Mutational analysis of a minibinder against a bacterial nucleotidyltransferase domain protein

The target was a bacterial nucleotidyltransferase domain protein, possibly represented by a single domain. Its site spanned helices, strands and loops, mixing hydrophobic side chains with charged, mostly acidic ones.

Target sequence: MNRLEELNQELSRILDVLVNSYHPEKIILFGSLVNGHVHAFSDIDLIVVKESDKNFYERLEEVVLLTMPNVGTDILVYTPDEFEVIKGRLFFEKEVLEKGKVIYSVH

The starting design was a 79-residue minibinder that met this site with two helices.

Starting sequence: SEELEKLFKEFRDFLKQFAKLIPRVLKKVIERFKESGNTDPAVLREQLRKAFRSLMRIFRRPVRFFKGEFKEIVERLKQ

Structure prediction before any mutation:
């Protein structure tokens, strides 16, 4: 199985787990998998928007334990309020908002 | 500058919190393994490896975000 197929298969598994067990509001795929520059060490890069009373680090803990990724995977979890704030950061705007792809949304 | 001080404070706080996160996640992996009733040490080793690998990959992304913000601020200050 080539790297692109491996990443897409793992992305599908992780997406299924997040949608069905974590119930986020939105998931955004960004990085090499969206941009088509996939190589042997490429990662899955996800932004998850999820309403939560837990802090940023507790949310990271939850998703790592829930998904246990089989490939290099970056999952960052922001609340809707935090997401609105981070949208103003230049790097986030350029790499996530402009280049990323919303792959799941409840509305 | 005020922007750089704020950025470095944010990065320092991230490092402190992330350093606490690593052992907490690994302990929970061990706890879940014990609760599952599985006794195969190869299974535990693999679960610990996956969790640690994921945390290290997650660590790299915020570092790249902070580097990007730092570069942009420095470029504005040169103008």
């Amino acid at each position: 199985m080539n790297r692109l197929e491996e990443l897409n298969q793992e992305l599908s598994r992780i997406l299924d787990v997040l949608v069905n067990s974590y119930h986020p509001e939105k998931i955004i795929l960004f990085g090499s998998l969206v941009n088509g520059h996939v190589h042997a060490f490429s990662d899955i890069d996800l932004i998850v928007v999820k309403e939560s009373d837990k802090n940023f680090y507790e949310r990271l803990e939850e998703v790592v334990l829930l998904t246990m990724p089989n490939v290099g995977t970056d999952i960052l979890v922001y609340t809707p309020d935090e997401f609105e704030v981070i949208k103003g950061r230049l790097f986030f705007e350029k790499e996530v908002l402009e280049k990323g792809k919303v792959i799941y949304s409840v509305h | 500058s005020e922007e750089l001080e704020k950025l470095f404070k944010e990065f320092r706080d991230f490092l402190k919190q992330f350093a606490k996160l690593i052992p907490r996640v690994l302990k929970k992996v061990i706890e879940r393994f014990k609760e599952s009733g599985n006794t195969d040490p190869a299974v535990l080793r693999e679960q610990l490896r996956k969790a640690f690998r994921s945390l290290m990959r997650i660590f790299r992304r915020p570092v790249r975000f902070f580097k990007g913000e730092f570069k942009e601020i420095v470029e504005r200050l040169k103008q």

All structures were predicted, and every outcome reflects a computed assessment of the interface, not a measurement. Each variant was made from, and compared with, the best design so far.

1. The first variant combined p.Glu10Leu, p.Phe14Thr and p.Val25Arg in helix 1. On the target, Glu10 had formed a salt bridge with Arg89, Phe14 had touched Tyr57, and Val25 had met Glu61 and Leu65. The variant scored far below the starting design. It could not be placed reliably, perhaps because aromatic packing was lost or arginine crowded the valine's space.

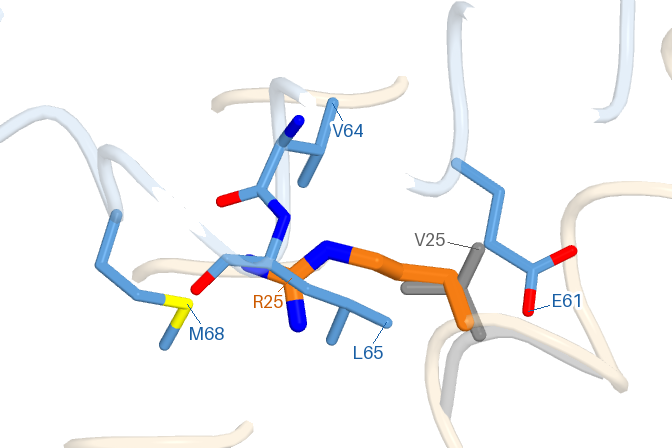
Mutation p.Val25Arg, laid onto the earlier pose, with the old side chain gray, the new one orange, and target Glu61, Val64, Leu65 and Met68 blue. These views use one predicted model apiece and draw its polar contacts as dashes; the text follows the consensus of the predictions, so the two can differ.

2. Mutations p.Arg24Tyr in helix 1 and p.Arg57Leu and p.Arg61Met in helix 2 replaced arginines paired, respectively, with target Glu61, Asp43, and both Asp45 and Asp74. Binding was predicted to be worse. The replacements still touched the target but lost those salt bridges, suggesting that this acidic surface favored positive charge.

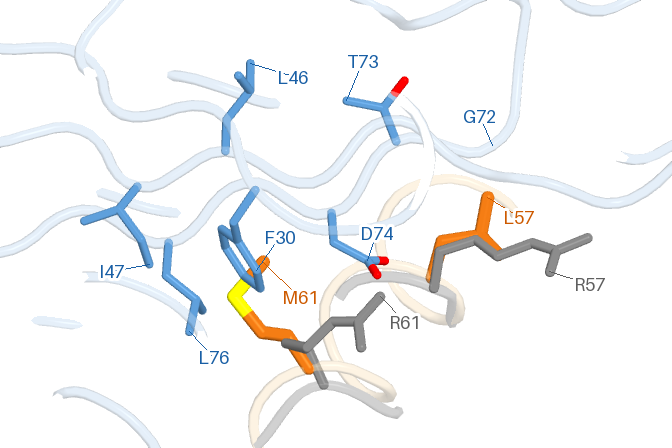
Mutations p.Arg61Met and p.Arg57Leu with target Phe30, Gly72, Asp74 and Leu76.

3. Alone, p.Arg57Leu replaced the arginine that lay against target Gly72 and paired with Asp43. The score was essentially unchanged. Leucine contacted target Asp43, Gly72 and Thr73, so this salt bridge seemed dispensable, and the preceding loss probably involved binder Arg24 or Arg61.

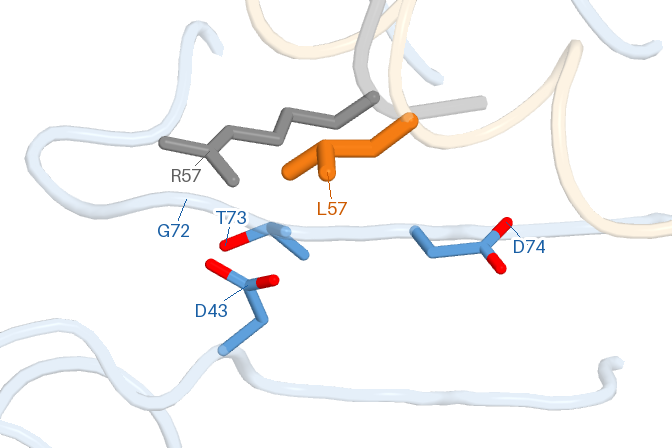
Mutation p.Arg57Leu with target Asp43, Gly72, Thr73 and Asp74.

4. Mutation p.Glu10Phe removed the helix 1 salt bridge to target Arg89. This variant scored above the starting design and was carried forward. Phe10 made no stable target contact, leaving the gain without a direct explanation. Altered packing may have helped, as binder Phe18 now reached target Tyr57 and Leu60, and binder Leu55 also met Leu60.

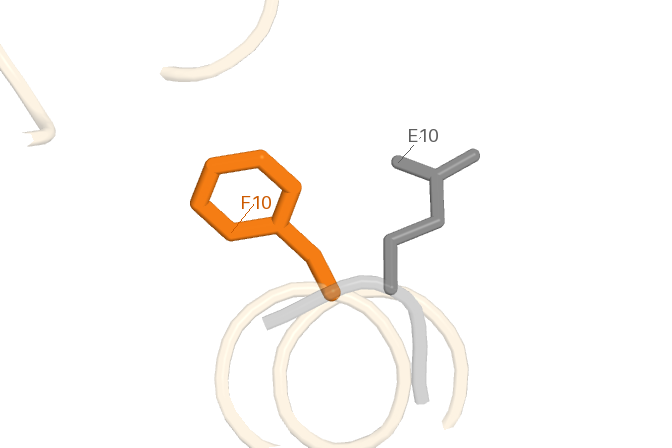
Mutation p.Glu10Phe, with the old binder laid onto the new pose and no target residue close enough to draw.

5. In helix 2, p.Ile58Arg changed a residue resting on target Leu60. The variant was predicted to bind far worse. No dependable pose emerged, plausibly because a long, charged side chain could not be buried against a hydrophobic patch.

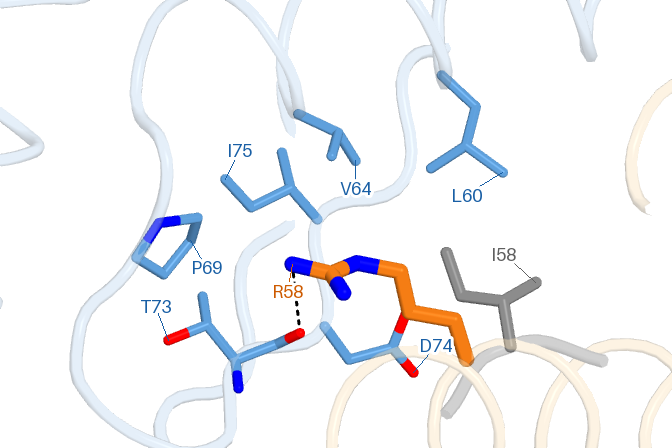
Mutation p.Ile58Arg with target Leu60, Val64 and Ile75.

6. Further along helix 2, p.Glu69Tyr replaced a glutamate that now formed a salt bridge with target Arg89. It scored below the best design so far. Tyrosine found no lasting partner, so an ion pair had apparently been given up for little return.

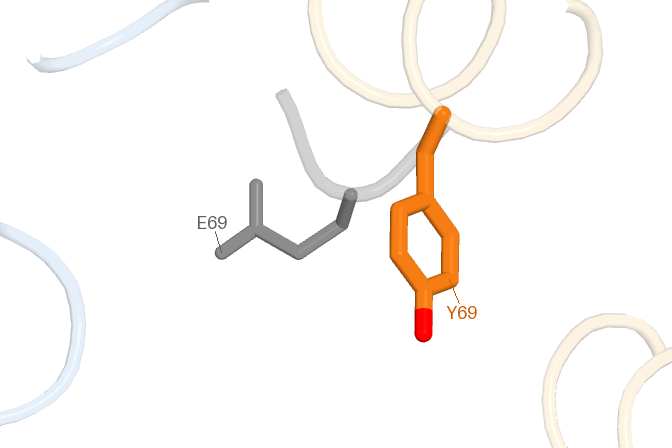
Mutation p.Glu69Tyr, with the old binder laid onto the new pose and no target residue within drawing range.

7. Mutations p.Gln47Asn, p.Arg57Leu and p.Glu69Tyr altered helix 2. On the target, Gln47 had touched Met68, Arg57 had paired with Asp43 and Asp74, and Glu69 with Arg89. Predicted binding was worse. Asn47 and Leu57 remained against the target, whereas Tyr69 did not, and the missing salt bridges were a likely cause.

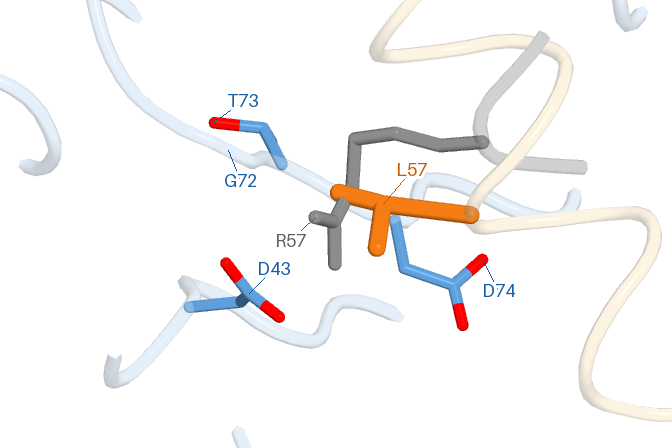
Mutation p.Arg57Leu beside target Asp43, Gly72, Thr73 and Asp74.

8. The next variant carried p.Gln17Phe, p.Ser54Asn and p.Phe65His, at residues that had touched target Tyr57, Val64, and both Phe56 and Leu76, respectively. It scored far below the best design so far. The binder shifted: Phe17 spread over target Tyr57, Leu60 and Glu61, Asn54 moved to target Val71, and His65 kept only target Phe56. Either added bulk in helix 1 or poorer packing in helix 2 could have been responsible.

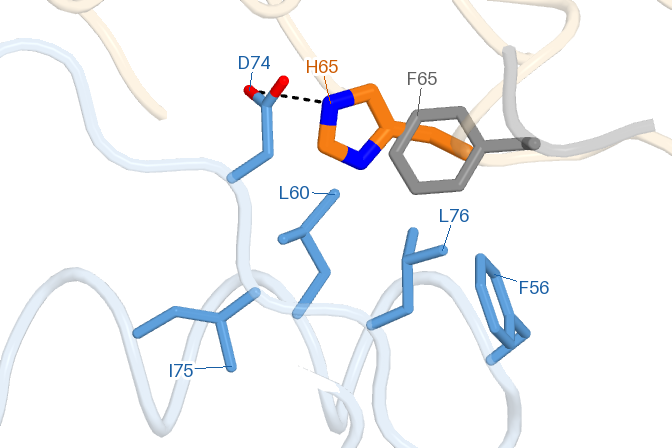
Mutation p.Phe65His with target Phe56, Leu60 and Leu76.

9. Mutations p.Pro23Val and p.Pro62Val replaced a proline in each helix, neither in stable contact with the target, while p.Glu69Tyr removed the salt bridge to target Arg89. The variant was predicted to bind far better, and all three mutations were carried forward. Val23 stayed off the interface, Val62 met target Phe56, and Tyr69 lay against target Arg89 and Phe91. Because proline interrupts helical hydrogen bonding, its removal may have seated the helices better, although neither proline mutation was tested alone.

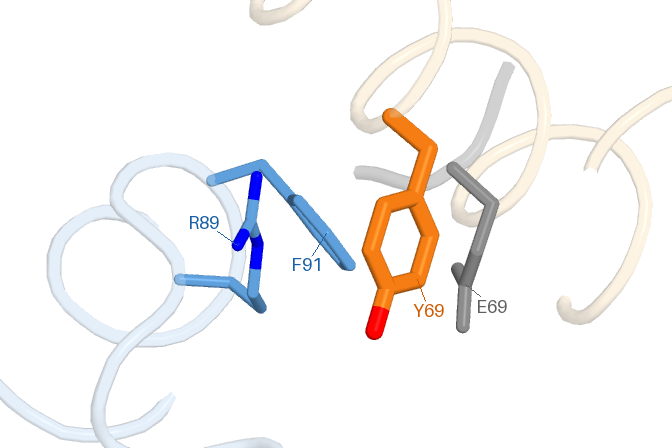
Mutation p.Glu69Tyr with target Arg89 and Phe91.

10. Mutation p.Arg53Leu replaced a helix 2 arginine that hydrogen-bonded to the target backbone at Pro69 and Asn70 and touched Val71 and Gly72 in the same loop. The score held about level. Leucine only grazed target Gly72, implying that these contacts had offered little net benefit.

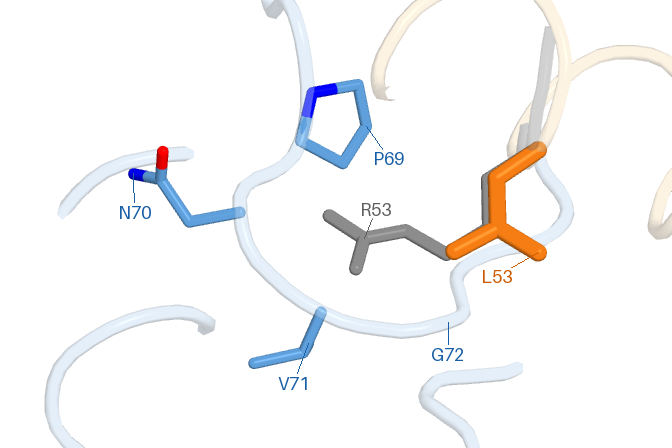
Mutation p.Arg53Leu with target Pro69, Asn70, Val71 and Gly72.

11. Larger side chains entered helix 2 through p.Ser54His, p.Val62Tyr and p.Glu72Tyr. Ser54 had contacted target Val64, Pro69 and Thr73, and Val62 target Phe56. Glu72 had paired with target Arg89 and hydrogen-bonded to the backbone of Leu90 and Phe91. The combination scored far below the best design so far. His54 additionally reached target Asp74 and Ile75, and Tyr62 target Leu76 and Tyr78, but Tyr72 disengaged. Crowding, or the loss of the glutamate's polar bonds, probably outweighed the new contacts.

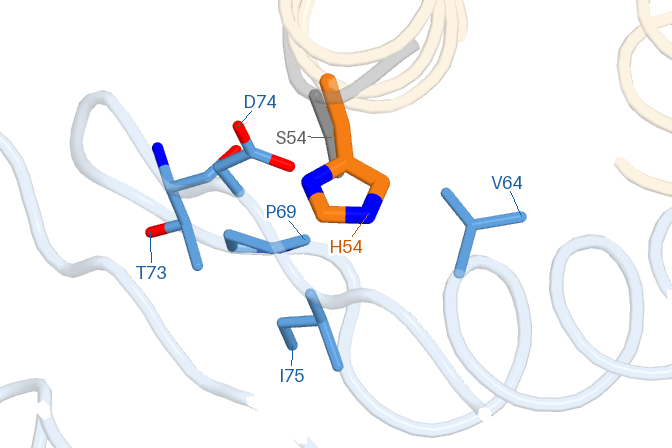
Mutation p.Ser54His with target Val64, Pro69, Thr73, Asp74 and Ile75.

12. Mutations p.Phe33Tyr and p.Lys78Arg, both outside the interface, accompanied p.Tyr69Glu, which replaced the ring lying against target Arg89 and Phe91. Predicted binding was about the same. Glu69 regained its salt bridge to target Arg89 and still touched Phe91, suggesting that the gain in variant 9 owed more to replacing the prolines than to tyrosine.

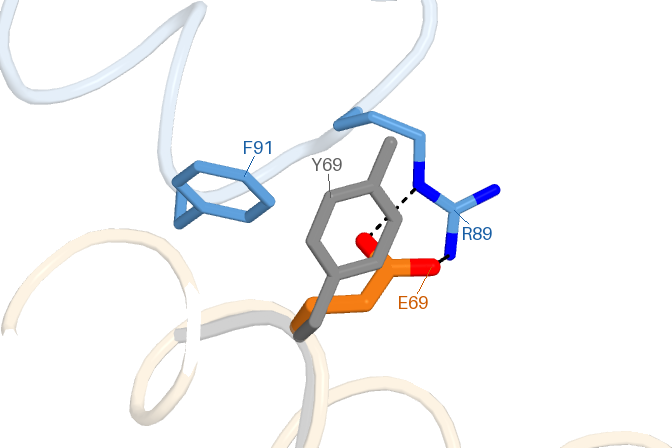
Mutation p.Tyr69Glu with target Arg89 and Phe91.

13. On its own, p.Gln17Phe changed a helix 1 residue adjoining target Tyr57. Binding was predicted to be far worse. Phe17 extended to target Leu60 and Glu61, the pose shifted, and binder Val25 and Lys28 left target Leu65. The ring apparently displaced the helix, as it may have done in variant 8.

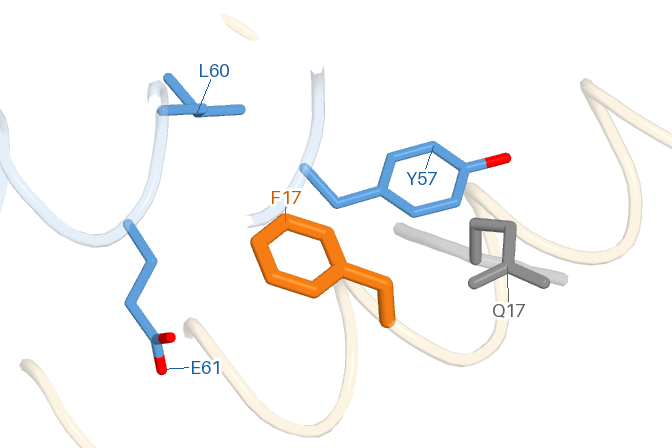
Mutation p.Gln17Phe with target Tyr57, Leu60 and Glu61.

14. Mutations p.Lys28Ala and p.Arg32Lys changed two partners of target Leu65, while p.Phe65Gly removed a ring nestled among target Ile47, Leu76, Ile86, Phe91 and Phe92. The score fell far below that of the best design so far. Ala28 and Lys32 preserved their contacts, but Gly65 had no stable ones. The emptied hydrophobic pocket, together with glycine's weak helix propensity, was the likeliest explanation.

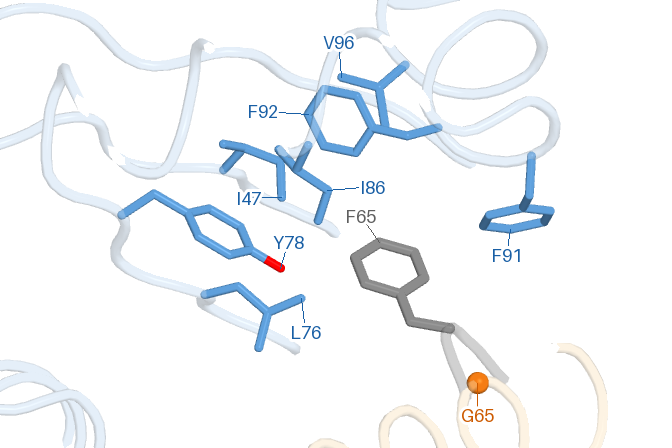
Mutation p.Phe65Gly with target Ile47, Leu76, Ile86, Phe91 and Phe92.

15. Another variant joined p.Arg53Gln, p.Gly68Pro and p.Tyr69Phe. Arg53 had engaged the target loop from Pro69 to Gly72, Gly68 had brushed target Phe91, and Tyr69 had met target Arg89 and Phe91. It was predicted to bind far worse. Gln53 and Pro68 lacked stable contacts, and Phe69 only skimmed target Arg89. Since binder positions 53 and 69 had tolerated other changes, distortion of helix 2 by proline was a plausible cause.

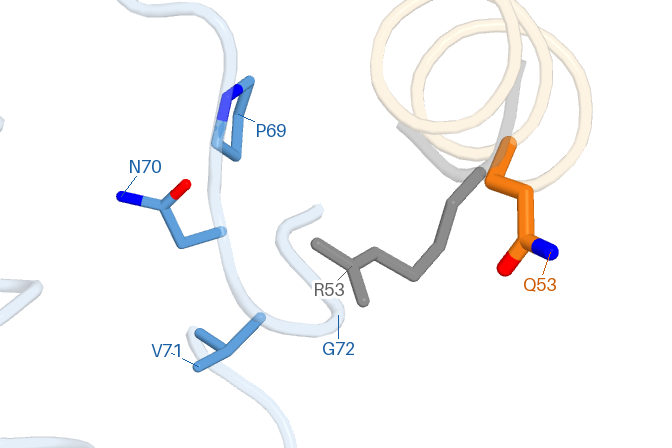
Mutation p.Arg53Gln with target Pro69, Asn70, Val71 and Gly72.

16. Mutation p.Arg57His changed a partner of target Asp43 and Gly72 through Asp74, while p.Tyr69Val and p.Glu72Ile changed residues engaging target Arg89 through Phe91. Together they scored far below the best design so far. His57 kept most of the packing without the salt bridge, but Val69 and Ile72 lost contact. As in variant 11, removing binder Glu72 may have loosened this end of the interface.

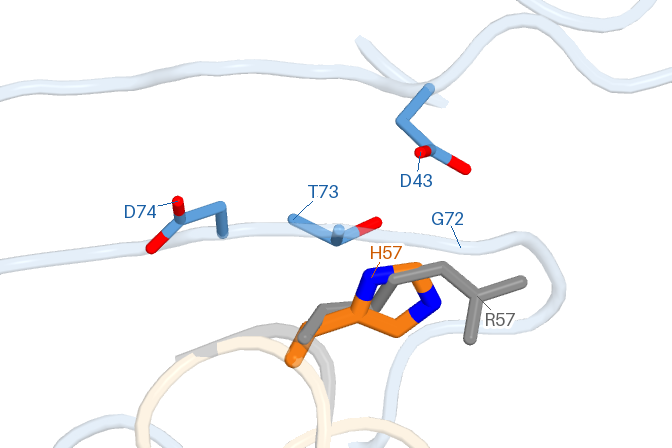
Mutation p.Arg57His with target Asp43, Gly72, Thr73 and Asp74.

17. Mutations p.Phe10Glu, p.Arg57Lys and p.Tyr69Glu were combined. Phe10 had lacked a stable partner, Arg57 had paired with target Asp43, and Tyr69 had touched target Arg89 and Phe91. The score was comparable to that of the best design so far. Glu10 stayed off the interface, Lys57 preserved the arginine's contacts, and Glu69 paired with target Arg89. Lysine seemed an adequate substitute, and Phe10 no longer appeared necessary.

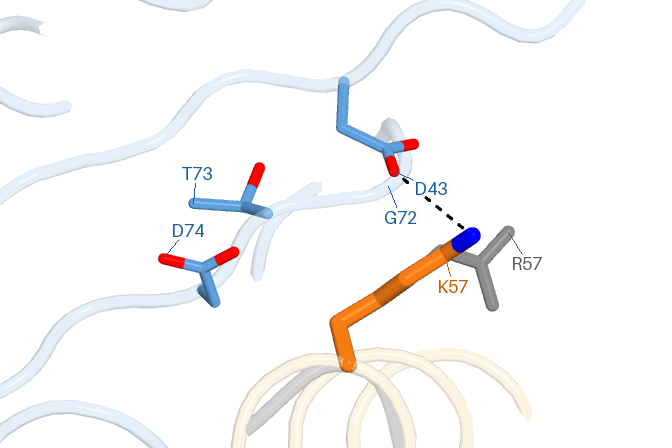
Mutation p.Arg57Lys with target Asp43, Gly72, Thr73 and Asp74.

The best design overall was variant 9, carrying p.Glu10Phe, p.Pro23Val, p.Pro62Val and p.Glu69Tyr. It scored far above the starting design, and its interface was predicted with confidence.

Final sequence: SEELEKLFKFFRDFLKQFAKLIVRVLKKVIERFKESGNTDPAVLREQLRKAFRSLMRIFRRVVRFFKGYFKEIVERLKQ

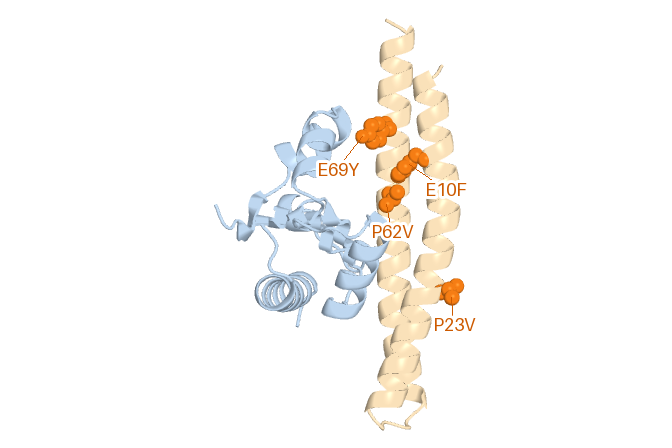
The final complex, with the target pale blue, the binder pale orange, and side chains differing from the start as orange spheres.

Overall, the predictions favored proline-free helices presenting hydrophobic side chains: binder Ile58 against target Leu60, Val62 against target Phe56, and Phe65 in the pocket around target Leu76 and Phe91. Around these, they favored complementary charges, with binder Arg24 facing target Glu61, Arg61 facing target Asp45 and Asp74, and Glu72 engaging target Arg89 and the adjacent backbone. Except for Ile58, these preferences were inferred from combined mutations.

Binder positions 53 and 57 could each accept leucine, and position 69 accommodated glutamate or tyrosine once the prolines were gone. The predictions disfavored arginine at binder position 58 and phenylalanine at 17, and, less certainly, glycine at 65, proline at 68 and hydrophobic residues at 72. Larger side chains that added contacts did not reliably improve predicted binding, particularly when they shifted the binder on the target.